The surface covered by the binder was almost entirely helical, with lysines on one side, acidic residues on the other and a few exposed nonpolar and aromatic side chains. It belonged to a bacterial GST N-terminal domain-containing protein, of which the sequence used may represent a single domain. The binder was an antibody Fv. All structures and binding changes described here were predicted computationally, and none was observed experimentally.

Target sequence: MLELYANAGCPYCQKVLKKLSELQIDFIWRSHDFMAGEKSWGFKIGGKTQVPLLLDQQKGVVMYESDSILEYLDEKYS

Starting Fv: VH: EVQLVESGGGLVQPGGSLRLSCAASGYSIIYDYINWVRQAPGKGLEWVGRIESASGTTQYSGKFKGRFTISADTSKNTAYLQMNSLRAEDTAVYYCARGDSLGGKEGDVWGQGTLVTVSS VL: DIQMTQSPSSLSASVGDRVTITCRSSQSLKGEFSRIRLEWYQQKPGKAPKLLIYKASSLQSGVPSRFSGSGSGTDFTLTISSLQPEDFATYYCFQNRETPFTFGQGTKVEIK

Co-folded model of the target and the binder:
Amino acid sequence: MLELYANAGCPYCQKVLKKLSELQIDFIWRSHDFMAGEKSWGFKIGGKTQVPLLLDQQKGVVMYESDSILEYLDEKYS
Amino acid sequence: EVQLVESGGGLVQPGGSLRLSCAASGYSIIYDYINWVRQAPGKGLEWVGRIESASGTTQYSGKFKGRFTISADTSKNTAYLQMNSLRAEDTAVYYCARGDSLGGKEGDVWGQGTLVTVSS
Amino acid sequence: DIQMTQSPSSLSASVGDRVTITCRSSQSLKGEFSRIRLEWYQQKPGKAPKLLIYKASSLQSGVPSRFSGSGSGTDFTLTISSLQPEDFATYYCFQNRETPFTFGQGTKVEIK
């Protein structure tokens, strides 16, 4: 199951959400708490306080950057 | 209908300045890139630069860096190309094109172009 | 910077001919996840360019199936399987692998 650490007001996160919907991929939305800083689960997993963060545990992938995530999803899940 | 419309072209003297507009309708520019591409009379296409509208991050061909500035006003759904220190070789039709990051495309929608003529 | 070289610079062909245009990049256009960052554009006189092919071989919506793209790495081909009168145009390859993005010099296709 894919997990996306994200925030609803983030345009980059919204781009990734649209791609997941286009590909018909079920995933877990992980709401990111910017106020938690380095204590957030997103930081503990990825090493940055940045969103979106994609976790593909089945394939062992942790990645930032919406453009990279969009390309990854197209190439690995289409 | 998704459209891009360029405006602001015209005749300008060497050393002058001009600001072009790229007005978008039918979609919000906040999610995409806007590319600027030019074409001198009888010549090929030349990429000028682009902006990521959400962040304001820009990239330019090195040929234009320092003279041209790309910006966007997402509240007006419009991108801009500010051209300074214009030279005769900047005479061209200037296009804007939508860079669709979802599809990985750099020009799935284009404007009609606006002519800039740099001449004394 | 990535240079893009098209061949030929121009050609004349008859309606119904198979037309092949080639494009060579100075560096691989393979992206981070093997996406090919190569596009083909058509431009008719006095008009804006029109996207034909993206990702080297994917046909843009609304483009006739007689257009196809192939290639990987540094060598790419646009093919028109049966040239039609409306295909009179100049064709450009374009890389979006890395900024600055660059076009080929163009190939003018004339109907004989």

Numbering runs sequentially along each chain and follows no antibody scheme. Binder residues are marked HC (heavy chain) or LC (light chain), and unmarked residues belong to the target. Each step was made on, and compared with, the parent sequence, meaning the best design up to that point.

## Step 1

HC Y31R + HC S101V had a strongly negative predicted effect. In the parent sequence, HC Tyr31 (CDR-H1) lay against Pro11, Gln14 and Lys15 and hydrogen-bonded to Gln14, while HC Ser101 (CDR-H3) hydrogen-bonded to Lys15. The variant could not be placed reliably. Arginine may have been repelled by Lys15, and valine lacks a hydroxyl, but the two effects could not be separated.

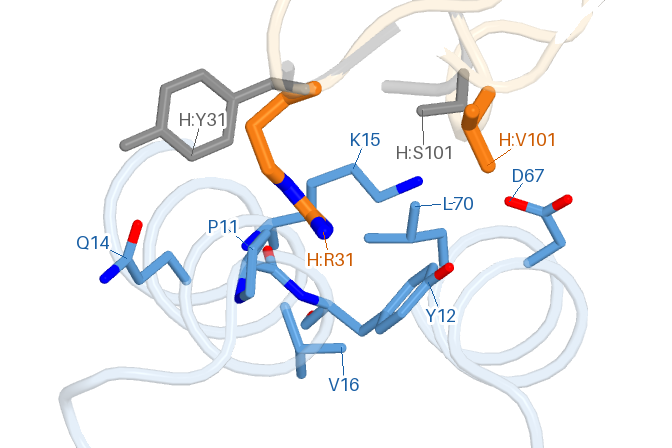
HC Y31R + HC S101V superposed on the parent pose near Pro11, Gln14 and Lys15, with old side chains gray, new ones orange and target residues blue. Here and below, any dashes link polar atoms that lie close in one sampled model; the text counts only contacts that most of the models share.

## Step 2

HC A54Y was predicted to be beneficial and was carried forward. This CDR-H2 position touched Pro11 and Tyr12 both before and after, but an aromatic ring probably covered them more fully than a methyl group. Elsewhere, the HC Tyr31 backbone gained a hydrogen bond to Lys15, and LC Phe33 reached Lys76.

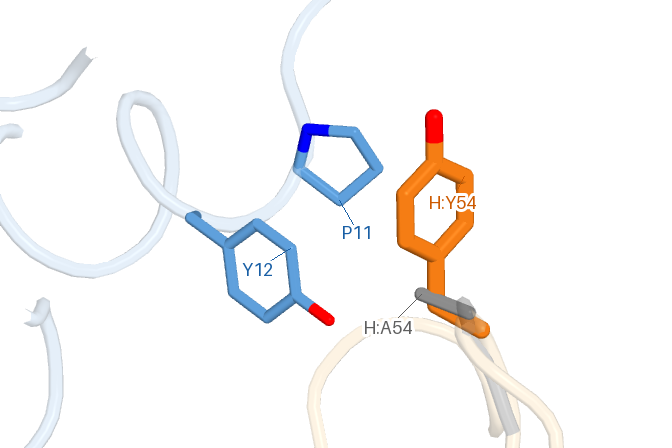
HC A54Y beside Pro11 and Tyr12.

## Step 3

HC L102F + LC E32D ranked far worse. HC Leu102 (CDR-H3) had rested against Lys15, Lys18, Lys19 and Leu70, with a backbone hydrogen bond to Lys19. LC Glu32 (CDR-L1) had hydrogen-bonded to Ser68, close to the like charge of Glu71. No dependable binding mode emerged, and either the bulkier ring or the shorter acid could have been responsible.

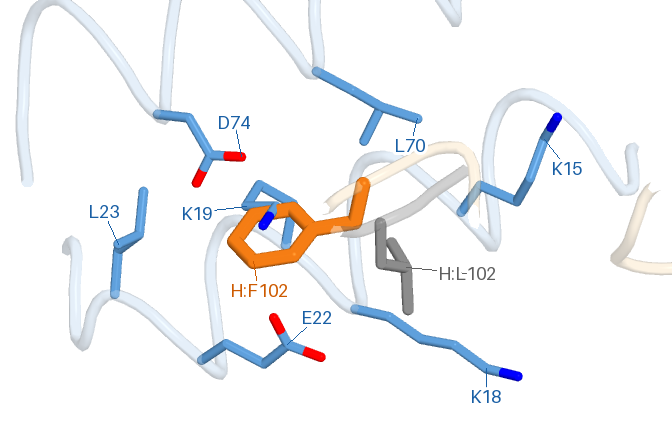
HC L102F superposed on the parent pose among Lys15, Lys18, Lys19 and Leu70.

## Step 4

Computed binding went up with LC S34G, which entered the parent sequence. The CDR-L1 serine had made no persistent contact, and glycine only grazed Glu71 and Glu75. However, the backbones of the flanking LC Phe33 and LC Arg35 gained hydrogen bonds to Glu71, suggesting that glycine let the loop settle around that carboxylate. The gain came despite the loss of the LC Glu32 bond to Ser68 and of a salt bridge between LC Lys55 and Glu75.

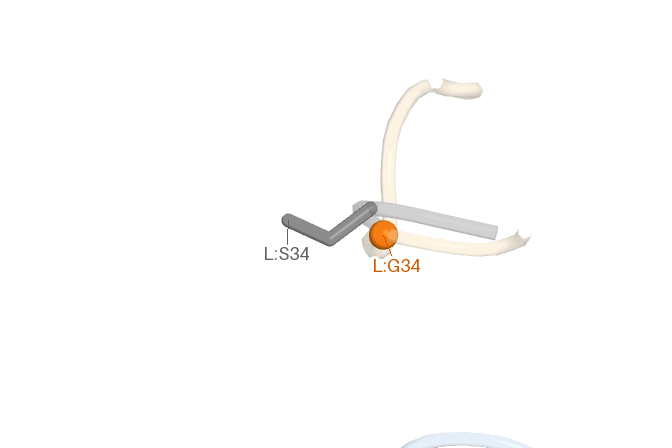
LC S34G, with no target residue near enough to be drawn.

## Step 5

LC G31L + LC F33W was predicted to be strongly deleterious. LC Gly31 had only brushed Glu71, whereas LC Phe33 had been nestled among Met63, Ser68, Glu71, Tyr72 and Glu75. The variant's position on the target was uncertain. Both substitutions added bulk to CDR-L1, and either may have disturbed its fit.

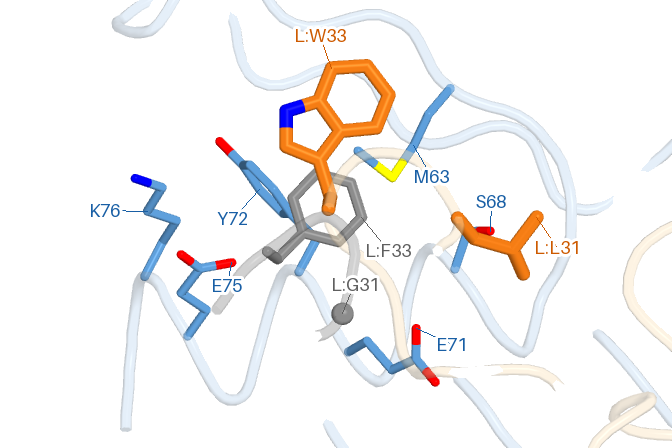
LC G31L + LC F33W near Met63, Ser68, Glu71 and Tyr72.

## Step 6

HC L102Y + LC R37H ranked worse. HC Tyr102 formed hydrogen bonds to Glu22 and the Lys18 backbone, but gave up the leucine's packing against Lys15 and Leu70. In CDR-L1, the salt bridge from LC Arg37 to Glu71 became a hydrogen bond from histidine, and the LC Phe33 and LC Arg35 backbones lost their bonds to Glu71. The new polar contacts apparently did not offset these losses.

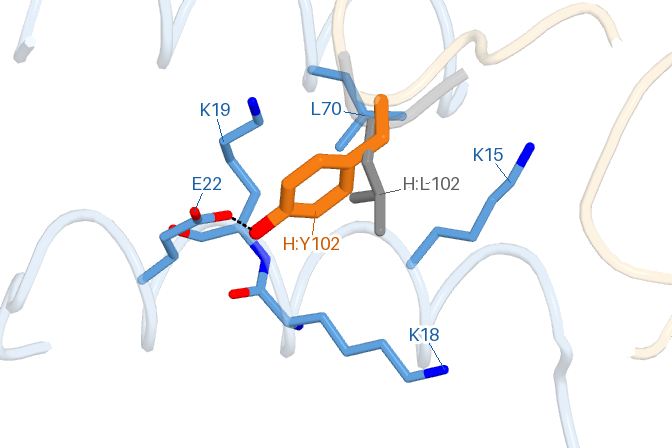
HC L102Y near Lys15, Lys18, Lys19, Glu22 and Leu70.

## Step 7

LC F33Y was predicted to be neutral and was not retained. Tyrosine kept the contacts with Met63, Glu71 and Tyr72 but lost the packing against Ser68 and Glu75, while the LC Gly34 backbone gained a bond to Glu71. The site seemed to tolerate a hydroxyl without benefiting from it.

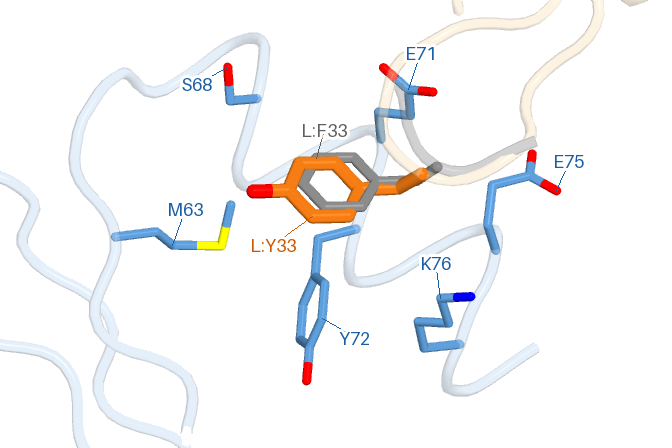
LC F33Y beside Met63, Glu71 and Tyr72.

## Step 8

With HC Y33M, computed binding went down. HC Tyr33 (CDR-H1) had hydrogen-bonded to Asp67, which methionine scarcely reached. The loss of that bond, or of the ring's support for the surrounding loops, may account for the decline.

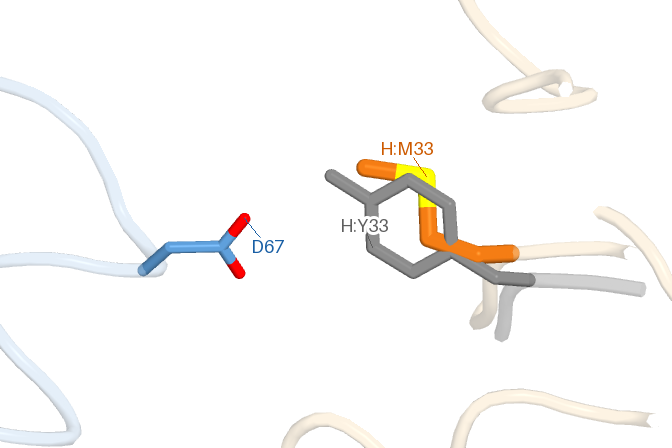
HC Y33M next to Asp67.

## Step 9

The predicted effect of HC Y33G + LC F33I was strongly negative. These substitutions removed the tyrosine facing Asp67 and the ring lying against Met63 and Tyr72, and no reliable complex was obtained. Step 8 had already shown HC Tyr33 to be sensitive, so the isoleucine could not be judged separately.

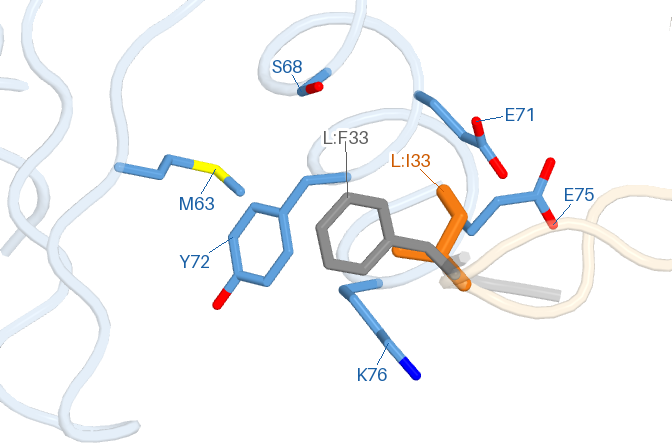
LC F33I superposed on the parent pose near Met63, Glu71 and Tyr72.

## Step 10

HC S28D + HC L102I ranked better, and both substitutions were kept. HC position 28 (CDR-H1) made no lasting contact with either side chain, and HC Ile102 reproduced the leucine's contacts. The differences lay elsewhere: the LC Glu32 and LC Gly34 backbones bonded to Glu71, and LC Lys55 (CDR-L2) formed a salt bridge with Asp74. HC Tyr31 lost its packing against Lys15, and HC Tyr33 its bond to Asp67, while HC Glu52 was no longer close to the like charge of Asp67. A small shift of the whole Fv was plausible, but neither substitution could be credited alone.

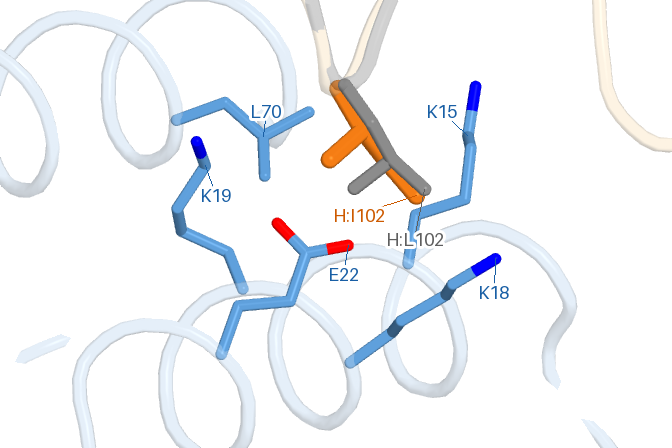
HC L102I among Lys15, Lys18, Lys19 and Leu70.

## Step 11

Computed binding fell sharply with HC I102S + LC R35K, and the binding mode became uncertain. Serine offered little to pack against the lysine stems that HC Ile102 had covered. LC Arg35 had lain along Glu71 and Glu75 and paired with Asp74; lysine kept the charge but lacked the flat, multidentate guanidinium group. Either loss could have mattered.

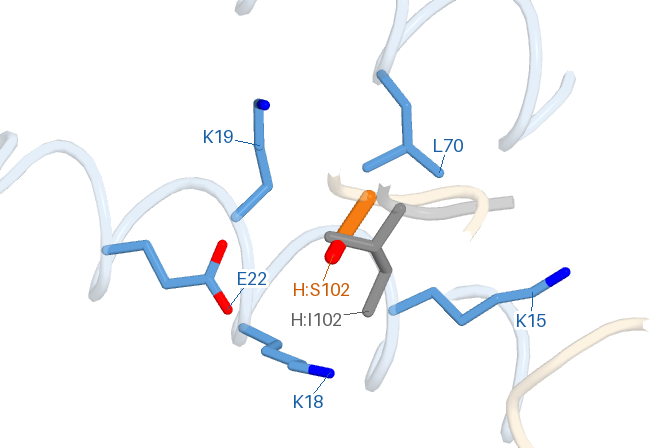
HC I102S near Lys15, Lys18, Lys19 and Leu70.

## Step 12

HC I102L + HC G107I ranked about level with the parent sequence, which was left unchanged. The restored leucine contacted Lys15, Lys18 and Lys19 but not Leu70, and LC Phe33 regained contact with Glu75. HC position 107 (CDR-H3) had no stable target contact before or after. Leucine and isoleucine appeared broadly interchangeable at HC position 102, although offsetting effects could not be excluded.

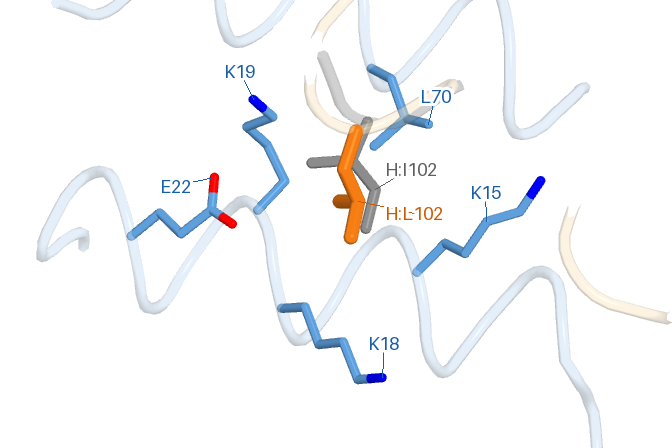
HC I102L beside Lys15, Lys18 and Lys19.

## Step 13

LC F33N + LC R35F was predicted to be highly deleterious. Asparagine put a small polar group where a ring had met Met63 and Tyr72, while phenylalanine removed the positive charge paired with Asp74. Both plausibly mismatched their surroundings, although the variant was too poorly placed for new contacts to be assigned.

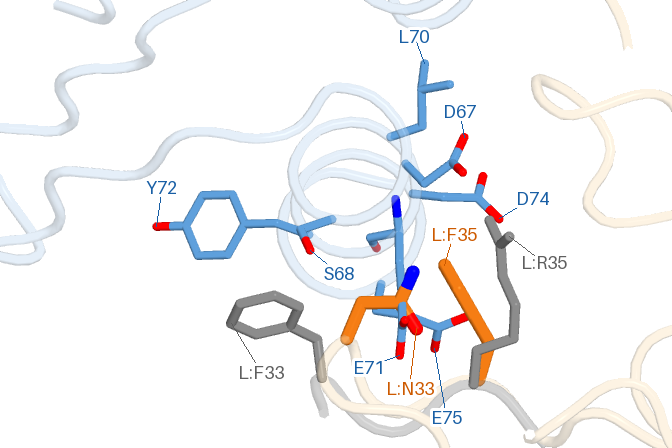
LC F33N + LC R35F superposed on the parent pose near Glu71, Tyr72, Asp74 and Glu75.

## Step 14

HC Y31F + HC G107I had a positive predicted effect, and the pair was carried forward. HC Phe31 gave up the hydrogen bond to Gln14 but packed against Lys15 as well as Pro11 and Gln14, and its backbone bond to Lys15 persisted. HC Ile107 again made no stable contact, and HC Ile102 lost touch with Leu70. Ring packing thus seemed more important than the hydroxyl, although HC Y31F was never tested alone.

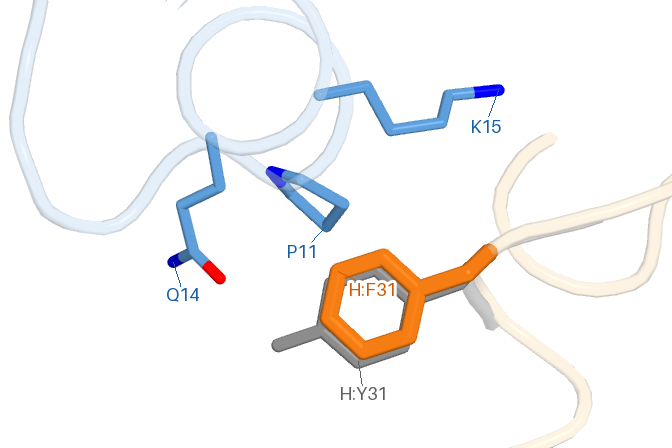
HC Y31F against Pro11, Gln14 and Lys15.

## Step 15

HC E52S + LC R37I ranked much worse. In CDR-H2, serine preserved the hydrogen bond from HC Glu52 to Tyr12 but not the packing. LC Ile37 lost the salt bridge to Glu71 and made no steady contact in its place. A new salt bridge from HC Asp32 to Lys15 and contact between LC Phe33 and Glu75 did not compensate. As in step 6, removal of LC Arg37 accompanied a decline, but it was not isolated.

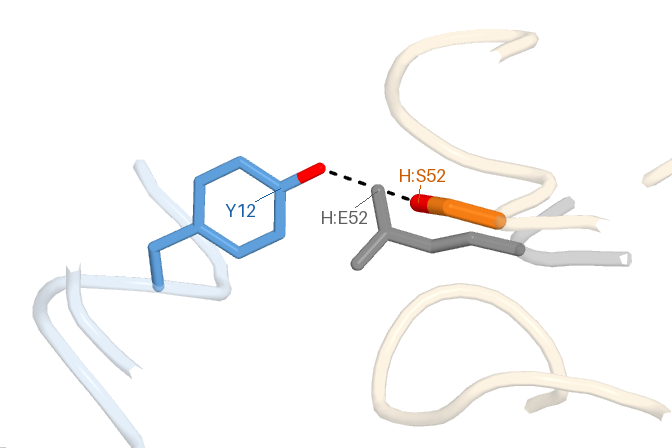
HC E52S beside Tyr12.

## Step 16

Computed binding went down with the reversion HC Y54A, so the tyrosine stayed. Alanine touched Tyr12 but no longer Pro11, and HC Glu52 again lay near the like charge of Asp67. This mirrored step 2 and supported a role for the ring in covering this patch.

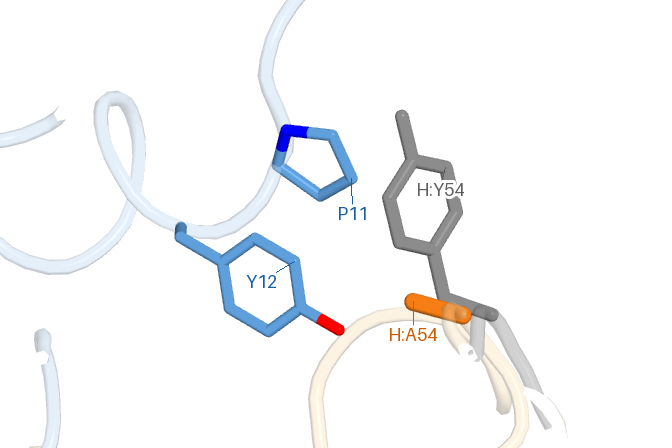
HC Y54A near Pro11 and Tyr12.

## Final design and target preferences

The best design came from step 14 and ranked far better than the starting Fv, with a confidently modelled interface. It carried HC S28D + HC Y31F + HC A54Y + HC L102I + HC G107I + LC S34G.

Final Fv: VH: EVQLVESGGGLVQPGGSLRLSCAASGYDIIFDYINWVRQAPGKGLEWVGRIESYSGTTQYSGKFKGRFTISADTSKNTAYLQMNSLRAEDTAVYYCARGDSIGGKEIDVWGQGTLVTVSS VL: DIQMTQSPSSLSASVGDRVTITCRSSQSLKGEFGRIRLEWYQQKPGKAPKLLIYKASSLQSGVPSRFSGSGSGTDFTLTISSLQPEDFATYYCFQNRETPFTFGQGTKVEIK

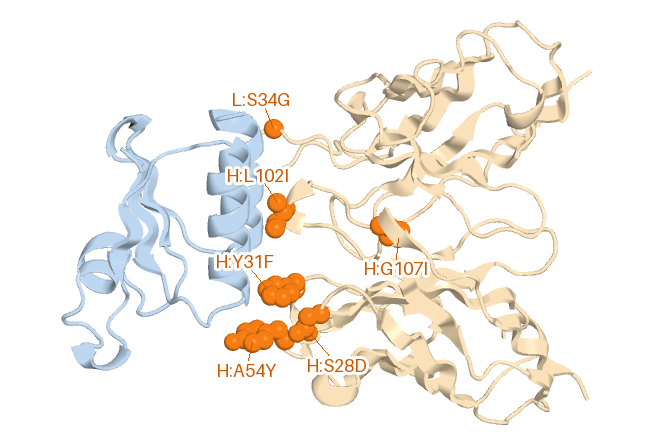
The final complex, with the target pale blue, the binder pale orange and side chains that differ from the start shown as orange spheres.

On the heavy-chain side, the predictions favored nonpolar coverage. Aromatic rings at HC positions 31 and 54, together with HC Ile30, covered the patch around Pro11, Tyr12 and Gln14, and isoleucine or leucine at HC position 102 suited the stems of Lys15, Lys18 and Lys19. HC Glu52 and HC Ser101 supplied hydrogen bonds to Tyr12 and Lys15. Tyrosine was preferred to methionine at HC position 33, although its bond to Asp67 did not persist.

On the light-chain side, the predictions favored phenylalanine or tyrosine at LC position 33 against Met63 and Tyr72, and glycine at LC position 34 in a loop whose backbone bonded to Glu71. Positive charges from LC Arg35, LC Arg37 and LC Lys55 complemented Glu71 and Asp74.

The changes to avoid, judged mostly from paired substitutions, were aromatic or small polar residues at HC position 102, arginine at HC position 31, added bulk or loss of the ring around LC position 33, and replacement of either interface arginine in CDR-L1.